# Side-chain swaps in a minibinder against a Pollicipes pollicipes Fc receptor-like protein

The binder covered a surface of loops and short stretches of strand, where aromatic rings lay among glutamine, aspartate and arginine side chains. This surface belonged to the low affinity immunoglobulin epsilon Fc receptor-like protein of Pollicipes pollicipes, and the sequence used may represent one domain of it.

Target sequence: MSPEASGDNGGRMLVPDEVTGAAASESCRYLRVGAELTSVLSEEEDDFLRLLTTGIVTQFQIGFWHQTSYASNEFRWLDGSPVGYTNWCPGQPYDPVEQPFITYVTPGGKWTDAATRYRFPYVCKYAR

Starting minibinder, 89 residues: NKKEKFEKMYKKTKEAFEKSKVVNFDGHELEQFLLFIKKEFVKTGFNEESKKEAKKKFEELEKKFGNTKDKELKELYDLTKEAYEILKN

Here is the predicted structure of the unmutated complex.
């Protein structure tokens, strides 16, 4: 039986439309009640996202973002999940104050910061 | 002097990115390189390891963008290259 036949994408949906991070978050909530840009909370979740997206998109927005109003560890998951696991590209983030949105790069599965004006595909996470 | 030249060119280049209508993956890749060389300059003074890594990254950008027909993307590439060359030399 294929993974698609079982109907379980781990509660994630890849949306290939290229939009800003703010628009992506809003779109996730519009697409499904309670949905938000995906968190990535473990290596296992990271591996799942990499497999879901590799070969389809080169880079996509996740729900990790930098909040400028507080001190260190101001990164937050938009879905409210606790911050712990990260998987940055080497040397990243470069400038999270001016580049507060975070994208996931395929096929390597590493993360990079981006300015608010850039547009990317995105992955929503929803309750199953 | 090198510091002053780079900072002036960096500011000019960042302003060009901010005003540009290039908001796709290519624009992002160029801007990330600019930020990388800025961070290396601040962190190490752009030492030999910085130069080696920057050279590898820039060679890929040159392959992708050096002959681009997209006028606005070419402008961003040329400014980014100029900033890099200040640190490289």
């Amino acid at each position: 039986m294929s993974p698609e036949a079982s109907g379980d994408n781990g509660g994630r949906m890849l949306v290939p439309d290229e939009v800003t991070g703010a628009a992506a978050s809003e779109s996730c909530r519009y697409l499904r009640v309670g949905a938000e840009l995906t968190s990535v909370l473990s290596e296992e979740e990271d591996d799942f996202l990499r497999l879901l997206t590799t070969g389809i998109v080169t880079q996509f927005q996740i729900g990790f973002w930098h909040q400028t109003s507080y001190a260190s560890n101001e990164f937050r998951w938009l879905d409210g999940s606790p911050v712990g696991y990260t998987n940055w590209c080497p040397g990243q983030p470069y400038d999270p104050v001016e580049q507060p949105f975070i994208t996931y790069v395929t096929p390597g599965g590493k993360w990079t910061d981006a300015a608010t004006r850039y547009r990317f595909p995105y992955v929503c996470k929803y309750a199953r | 002097n090198k510091k002053e030249k780079f900072e002036k060119m960096y500011k000019k280049t960042k302003e060009a990115f901010e005003k540009s209508k290039v908001v796709n993956f290519d624009g992002h890749e160029l801007e990330q390189f600019l930020l990388f060389i800025k961070k290396e300059f601040v962190k190490t003074g752009f030492n030999e390891e910085s130069k080696k890594e920057a050279k590898k990254k820039f060679e890929e950008l040159e392959k992708k963008f050096g002959n681009t027909k997209d006028k606005e993307l070419k402008e961003l590439y040329d400014l980014t290259k100029e900033a890099y060359e200040i640190l490289k030399n």

The binder's second helix supplied most of the interface, running from target Phe120 and Tyr118 past Asp113 to Tyr94. Its first helix and the connecting loop met the target around Arg117.

All structures and effects were computed rather than measured, with each outcome drawn from a comparison of predicted interfaces. Each design made a swap in the baseline, meaning the best design up to that point.

## L35Q

Replacing Leu35 in the binder's second helix with glutamine had a strongly negative predicted effect. The leucine had rested against target Tyr94, Asp95 and Gln99, whereas the variant could not be placed reliably. A polar amide probably made a poor substitute for hydrocarbon beside the tyrosine ring.

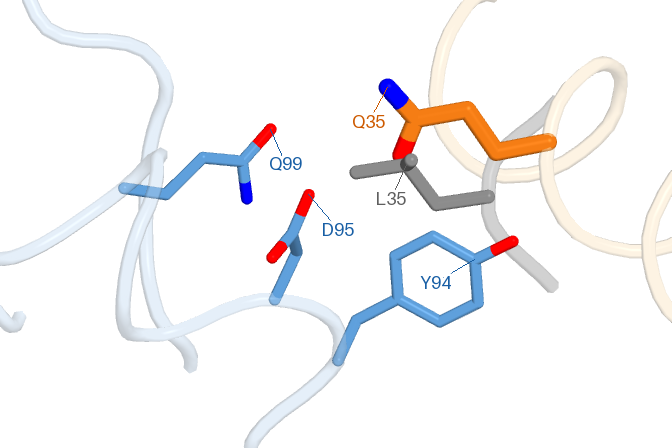
L35Q is shown with the old side chain in gray, the new one in orange, and target Tyr94, Asp95 and Gln99 in blue. In every panel, a dashed line is a polar contact in that particular model; the description keeps to bonds found in a majority of the models.

## H28I

The H28I design, also altered in the second helix, ranked far worse than the baseline. Binder His28 had hydrogen-bonded to target Gln59 and the Asp113 backbone while nestling against Ala114, Tyr118 and Phe120. Isoleucine cannot form those bonds, which may explain why no dependable binding mode emerged.

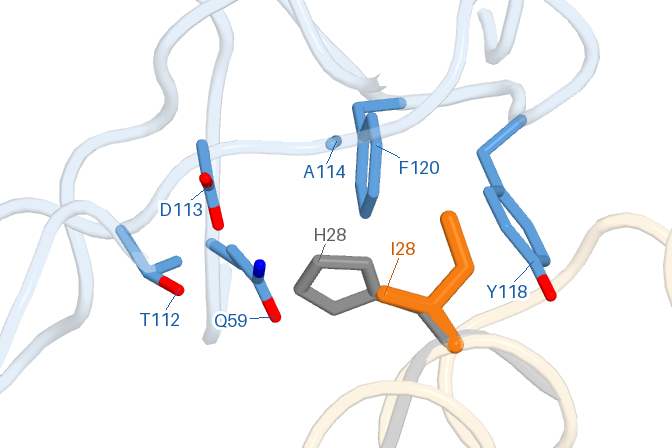
H28I is laid onto the earlier design's pose, near target Gln59, Asp113, Tyr118 and Phe120.

## E31L

Predicted affinity was much lower with E31L. From the second helix, binder Glu31 had formed a salt bridge with target Arg117 and a hydrogen bond with Tyr118. The leucine variant had no well-defined position on the target, plausibly because it lacked both the charge and the acceptor atoms.

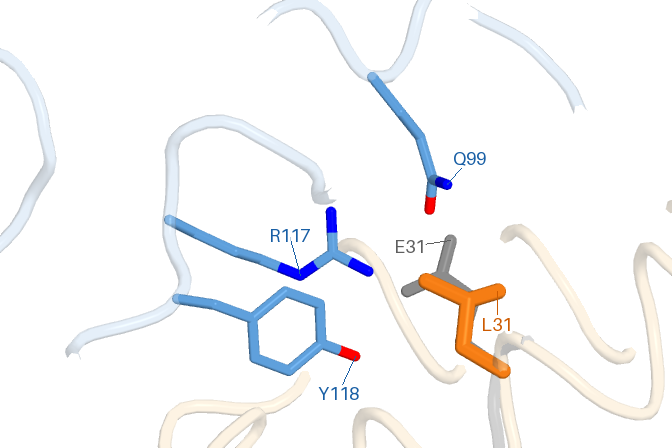
E31L is superimposed on the earlier design's pose, with target Gln99, Arg117 and Tyr118.

## E18K

The E18K swap in the binder's first helix outperformed the baseline in silico and was carried forward. Both glutamate and lysine only grazed target Arg117, so the contacts did not explain the gain. In the new baseline, binder His28 also lay against target Thr112, and binder Leu35 no longer leaned on target Asp95.

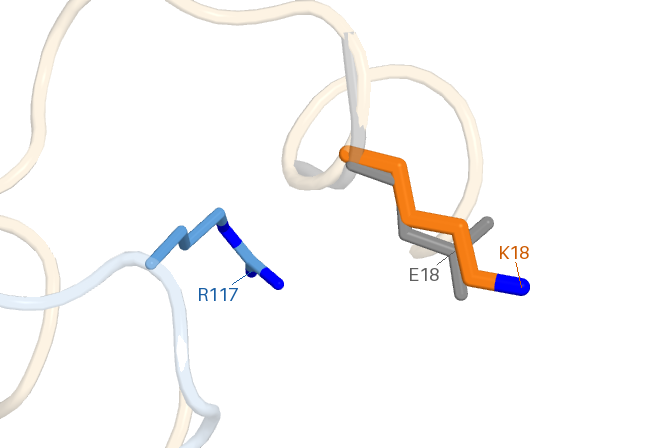
The binder's E18K swap appears beside target Arg117.

## K39A

The calculation strongly disfavored K39A, farther along the second helix. Binder Lys39 had hydrogen-bonded to the backbone of target Gly91 and Pro93 and lain against Tyr94. With alanine the placement became uncertain, suggesting that this target loop called for a long side chain ending in a hydrogen-bond donor.

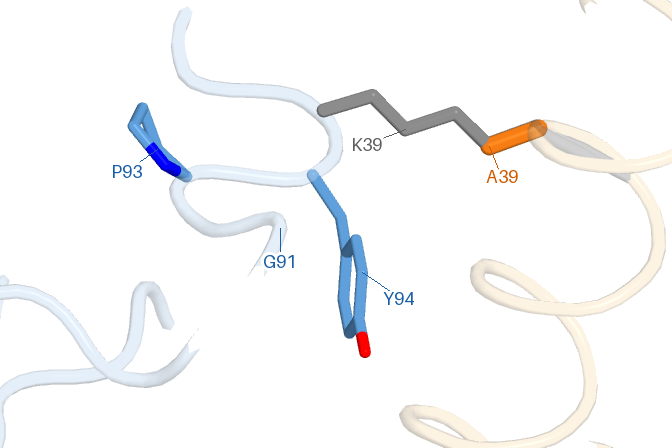
K39A is overlaid on the earlier design's pose, next to target Gly91, Pro93 and Tyr94.

## F17H

In the first helix, F17H underperformed by a wide margin in silico. Binder Phe17 had made a backbone hydrogen bond to target Arg117, and the variant gave no trustworthy complex. Histidine has the same backbone, so that contact did not account for the loss. The phenyl ring may have helped hold the binder's local structure.

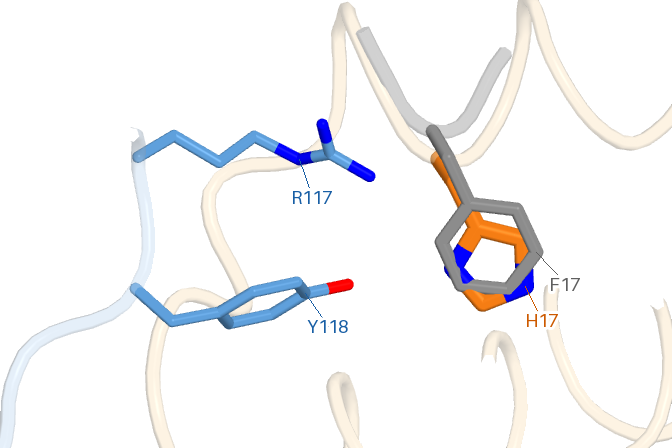
F17H is drawn with target Arg117 and Tyr118.

## H28Y

Tyrosine at binder position 28 had a large negative predicted effect. Like histidine, it bonded to target Gln59 and the Asp113 backbone and met Ala114, Tyr118 and Phe120, and it added a hydrogen bond to Thr112. However, binder Gln32 lost its bonds to target Gln92 and Thr112. The larger ring apparently fitted at its neighbor's expense.

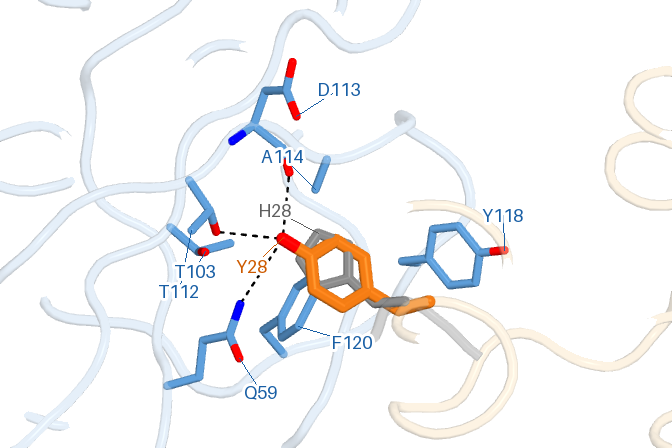
H28Y is shown among target Gln59, Thr112, Asp113, Tyr118 and Phe120.

## V23A

Shortening the binder's loop residue Val23 to alanine gave a design that ranked far worse. The backbone-to-backbone hydrogen bond with target Arg119 survived, but valine's packing against Arg117, Tyr118 and Arg119 disappeared. Elsewhere, binder Gln32 lost its bond to target Gln92, while binder Leu35 gained contact with target Asp95. A methyl group was probably too small to seat the loop.

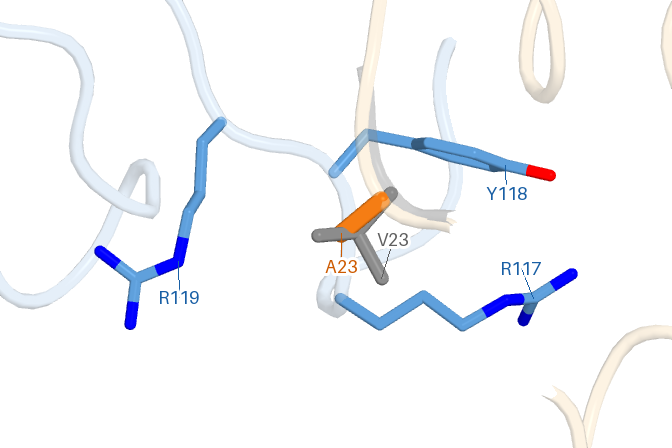
V23A appears alongside target Arg117, Tyr118 and Arg119.

## K39F

With K39F, predicted affinity fell far below that of the baseline. Binder Lys39 had combined contact with target Tyr94 and bonds to the Gly91 and Pro93 backbone, and the phenylalanine variant could not be docked with confidence. Together with the alanine result, this implied that bulk could not stand in for the amino group.

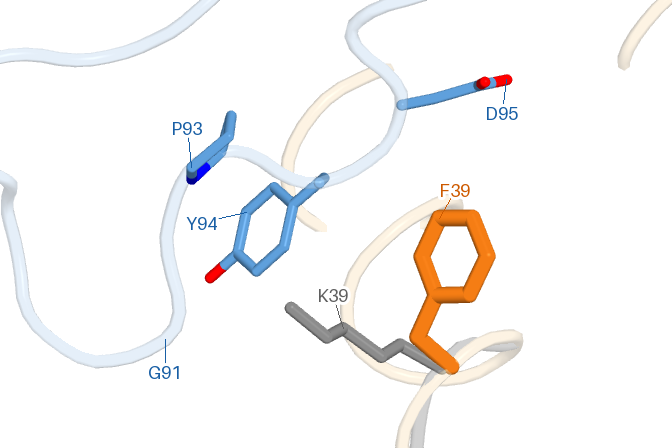
K39F is placed on the earlier design's pose, with target Gly91, Pro93, Tyr94 and Asp95.

## H28V

The H28V swap was heavily disfavored by the calculation. No reliable arrangement replaced the one in which binder His28 bonded to target Gln59 and the Asp113 backbone. Like isoleucine, valine is branched and nonpolar, and it seemed ill suited to a site that mixed aromatic walls with polar partners.

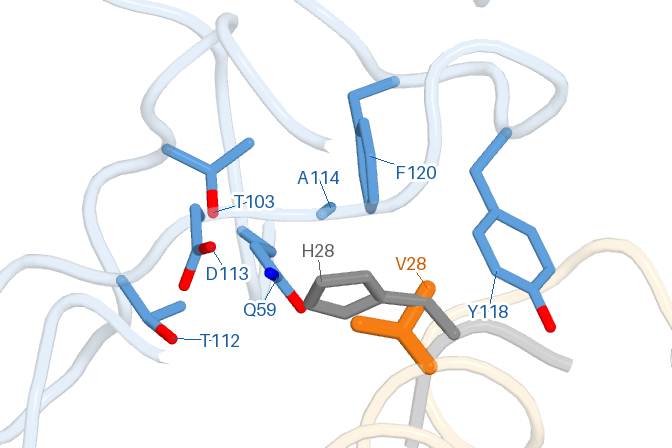
H28V is drawn amid target Gln59, Asp113, Ala114, Tyr118 and Phe120.

## Q32H

Exchanging Gln32 in the binder's second helix for histidine lowered predicted affinity sharply. Glutamine had hydrogen-bonded to target Gln92, Gln99, Thr112 and both the side chain and backbone of Asp113. Histidine kept the bonds to Gln99, Thr112 and that backbone, along with contact to Tyr94, but lost the bonds to Gln92 and the Asp113 side chain. A rigid ring presumably could not reproduce the flexible amide's geometry.

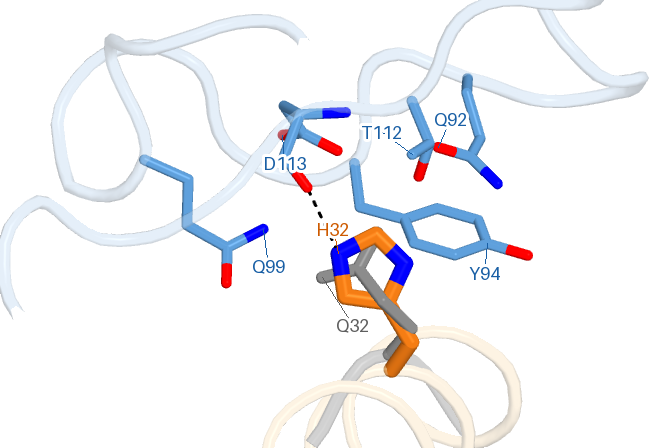
Q32H is shown with target Gln92, Tyr94, Gln99, Thr112 and Asp113.

## F36W

The F36W design ranked worse than the baseline. At this position in the binder's second helix, the old and new rings both rested on target Tyr94. The contacts offered no explanation, although the larger indole may have fitted less comfortably.

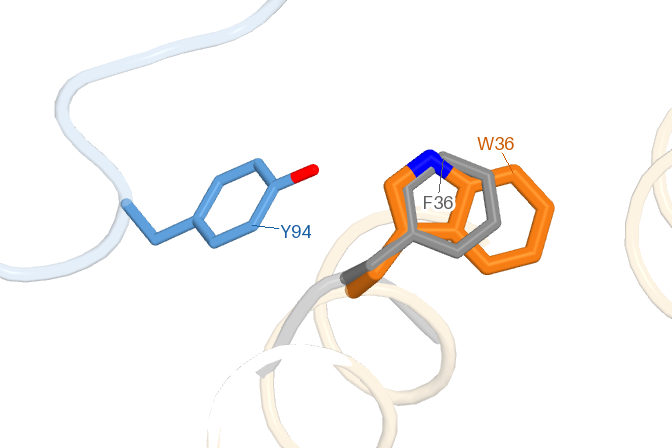
F36W appears next to target Tyr94.

## H28F

Phenylalanine in place of binder His28 greatly underperformed in silico. It still lay against target Thr112, Ala114, Tyr118 and Phe120, but the bonds to Gln59 and the Asp113 backbone were gone. Binder Gln32 also lost bonds to target Gln92 and Asp113, and target Tyr118 lost packing from binder Val23 while gaining it from Glu31. Taken together, the swaps at this position suggested a need for a ring both compact and polar.

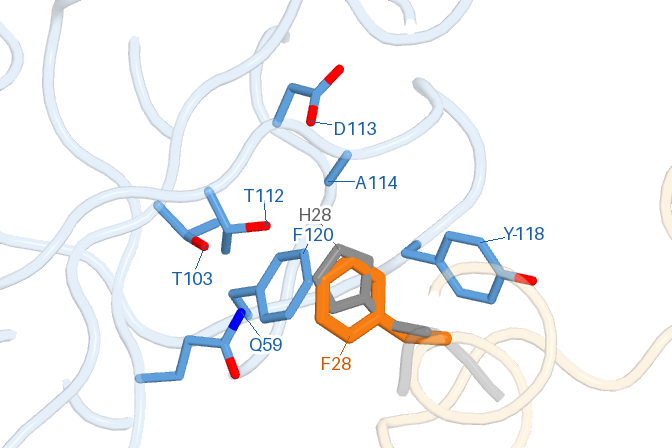
H28F is pictured among target Gln59, Thr112, Asp113, Ala114, Tyr118 and Phe120.

## F36V

The predicted effect of F36V was strongly negative. Valine still reached target Tyr94, but binder Lys39 no longer lay against that ring, and binder Gln32 lost its bond to target Gln92. Since tryptophan had also ranked lower, phenylalanine may have had the size that best supported the surrounding contacts.

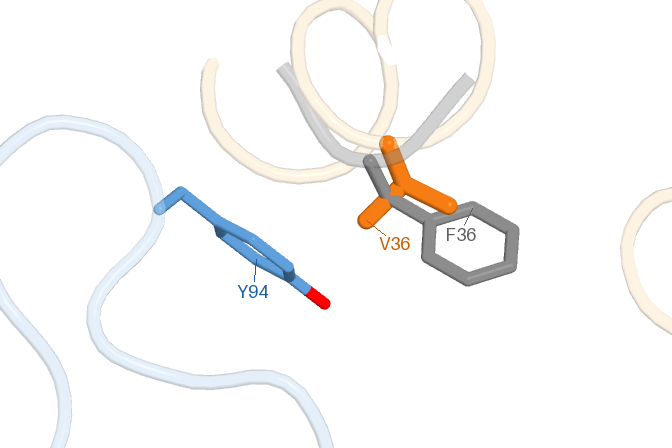
F36V is drawn beside target Tyr94.

## V23L

Leucine at binder position 23 left predicted affinity about the same, and the baseline kept valine. The backbone bond to target Arg119 and the contact with Arg117 remained, although packing against Tyr118 and Arg119 was lost. Set beside V23A, this suggested that the loop needed some aliphatic bulk but allowed latitude in shape.

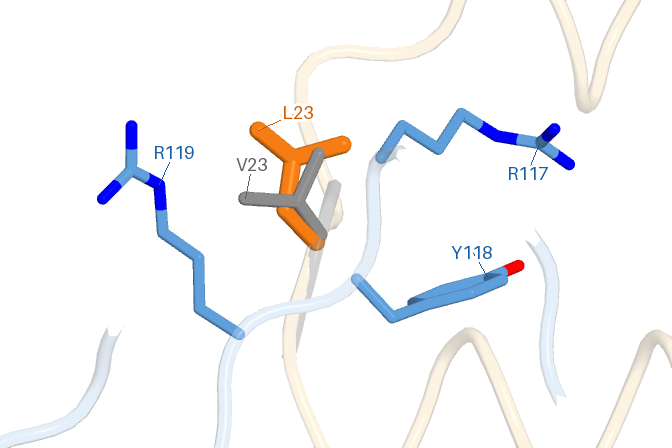
V23L is shown near target Arg117, Tyr118 and Arg119.

## L35I

The L35I design ranked roughly level with the baseline and was not adopted. Leucine had touched target Tyr94 and Gln99, whereas isoleucine met only Tyr94, and binder Lys39 lost its bond to the target Gly91 backbone. Given the glutamine result, a nonpolar group beside Tyr94 seemed to matter more than its branching.

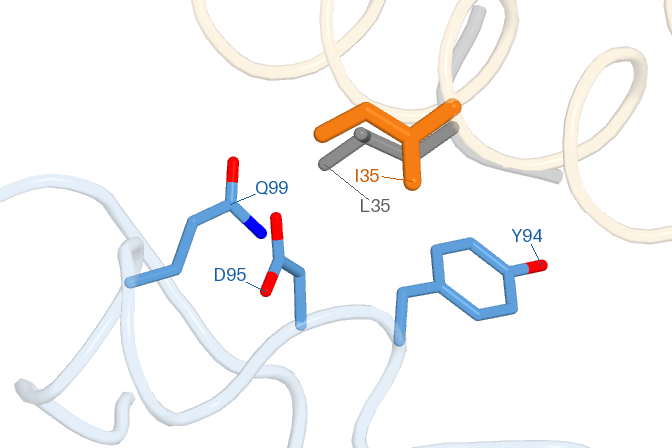
L35I appears with target Tyr94, Asp95 and Gln99.

## F25K

The calculation favored F25K, near the start of the second helix, and this design became the baseline. Binder Phe25 had lain against target Glu18, Gln59, Phe120 and Pro121, while lysine only brushed Thr58, Gln59 and Phe120. The reduced contact did not explain the improvement. Lysine may have suited a partly exposed position near the target's acidic Glu18, but no salt bridge was seen.

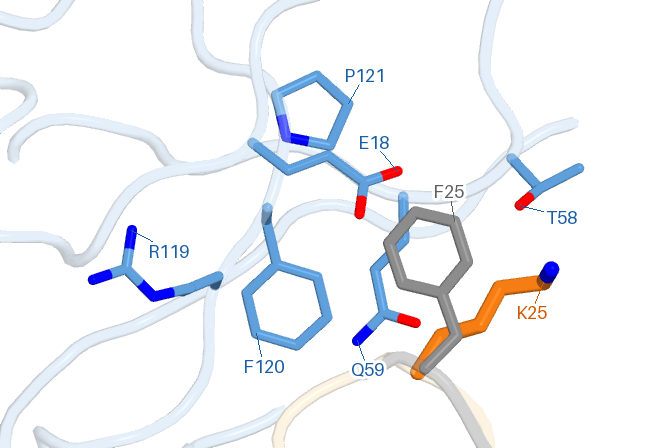
F25K is drawn with target Glu18, Thr58, Gln59, Phe120 and Pro121.

## Q32E

Predicted affinity was far lower after the Q32E swap. Glutamate retained the contact with target Tyr94 and the bond to Gln99, but lost the bonds to Gln92, Thr112 and Asp113 and brought a negative charge close to Asp113. Because the old and new side chains were similar in shape, repulsion and the missing amide donor were the likely causes.

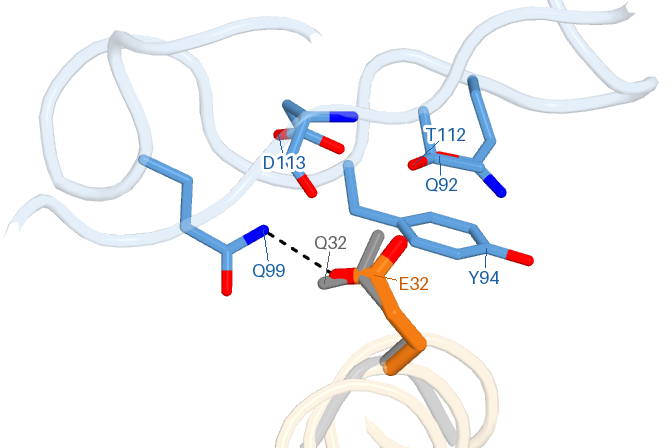
Q32E is pictured among target Gln92, Tyr94, Gln99, Thr112 and Asp113.

## E18K/F25K

The best design overall carried E18K/F25K. It ranked far better than the starting minibinder, and its interface was predicted with confidence.

Final sequence: NKKEKFEKMYKKTKEAFKKSKVVNKDGHELEQFLLFIKKEFVKTGFNEESKKEAKKKFEELEKKFGNTKDKELKELYDLTKEAYEILKN

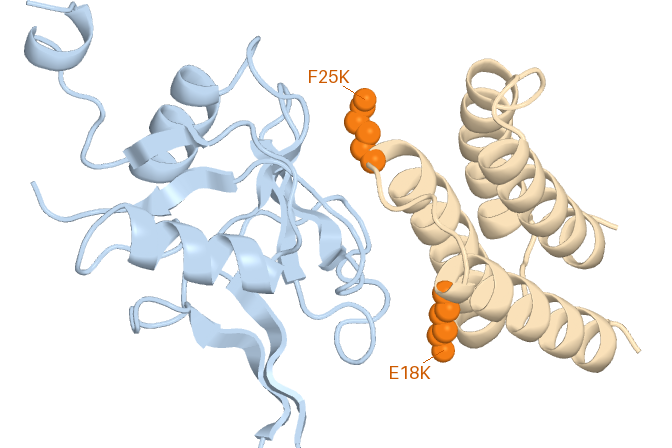
The whole final complex is shown with the target in pale blue, the binder in pale orange and the E18K/F25K side chains as orange spheres.

## What the predictions favored on this target

The predictions favored a helix with a closely fitted polar center. Binder His28 offered a compact ring that bonded to target Gln59 and the Asp113 backbone. Binder Gln32 supplied a neutral amide to target Gln92, Gln99, Thr112 and Asp113, and binder Glu31 presented a carboxylate to target Arg117 and Tyr118. Aliphatic or larger aromatic residues at position 28, histidine or glutamate at 32, and leucine at 31 were all strongly disfavored.

Around target Tyr94, the calculation preferred leucine or isoleucine at binder position 35, phenylalanine at 36, and a lysine at 39 able to reach the target's loop backbone. Near target Arg117, it preferred phenylalanine at binder position 17 and valine or leucine at 23. The changes to avoid were a polar replacement at 17 or 35, a smaller or larger side chain at 36, truncation at 23, and loss of the amino group at 39.

Predicted gains came from lysines at binder positions 18 and 25, both of which made only glancing contact with the target. The favored design thus changed the rim of the interface while keeping its central hydrogen bonds and flanking hydrophobic contacts.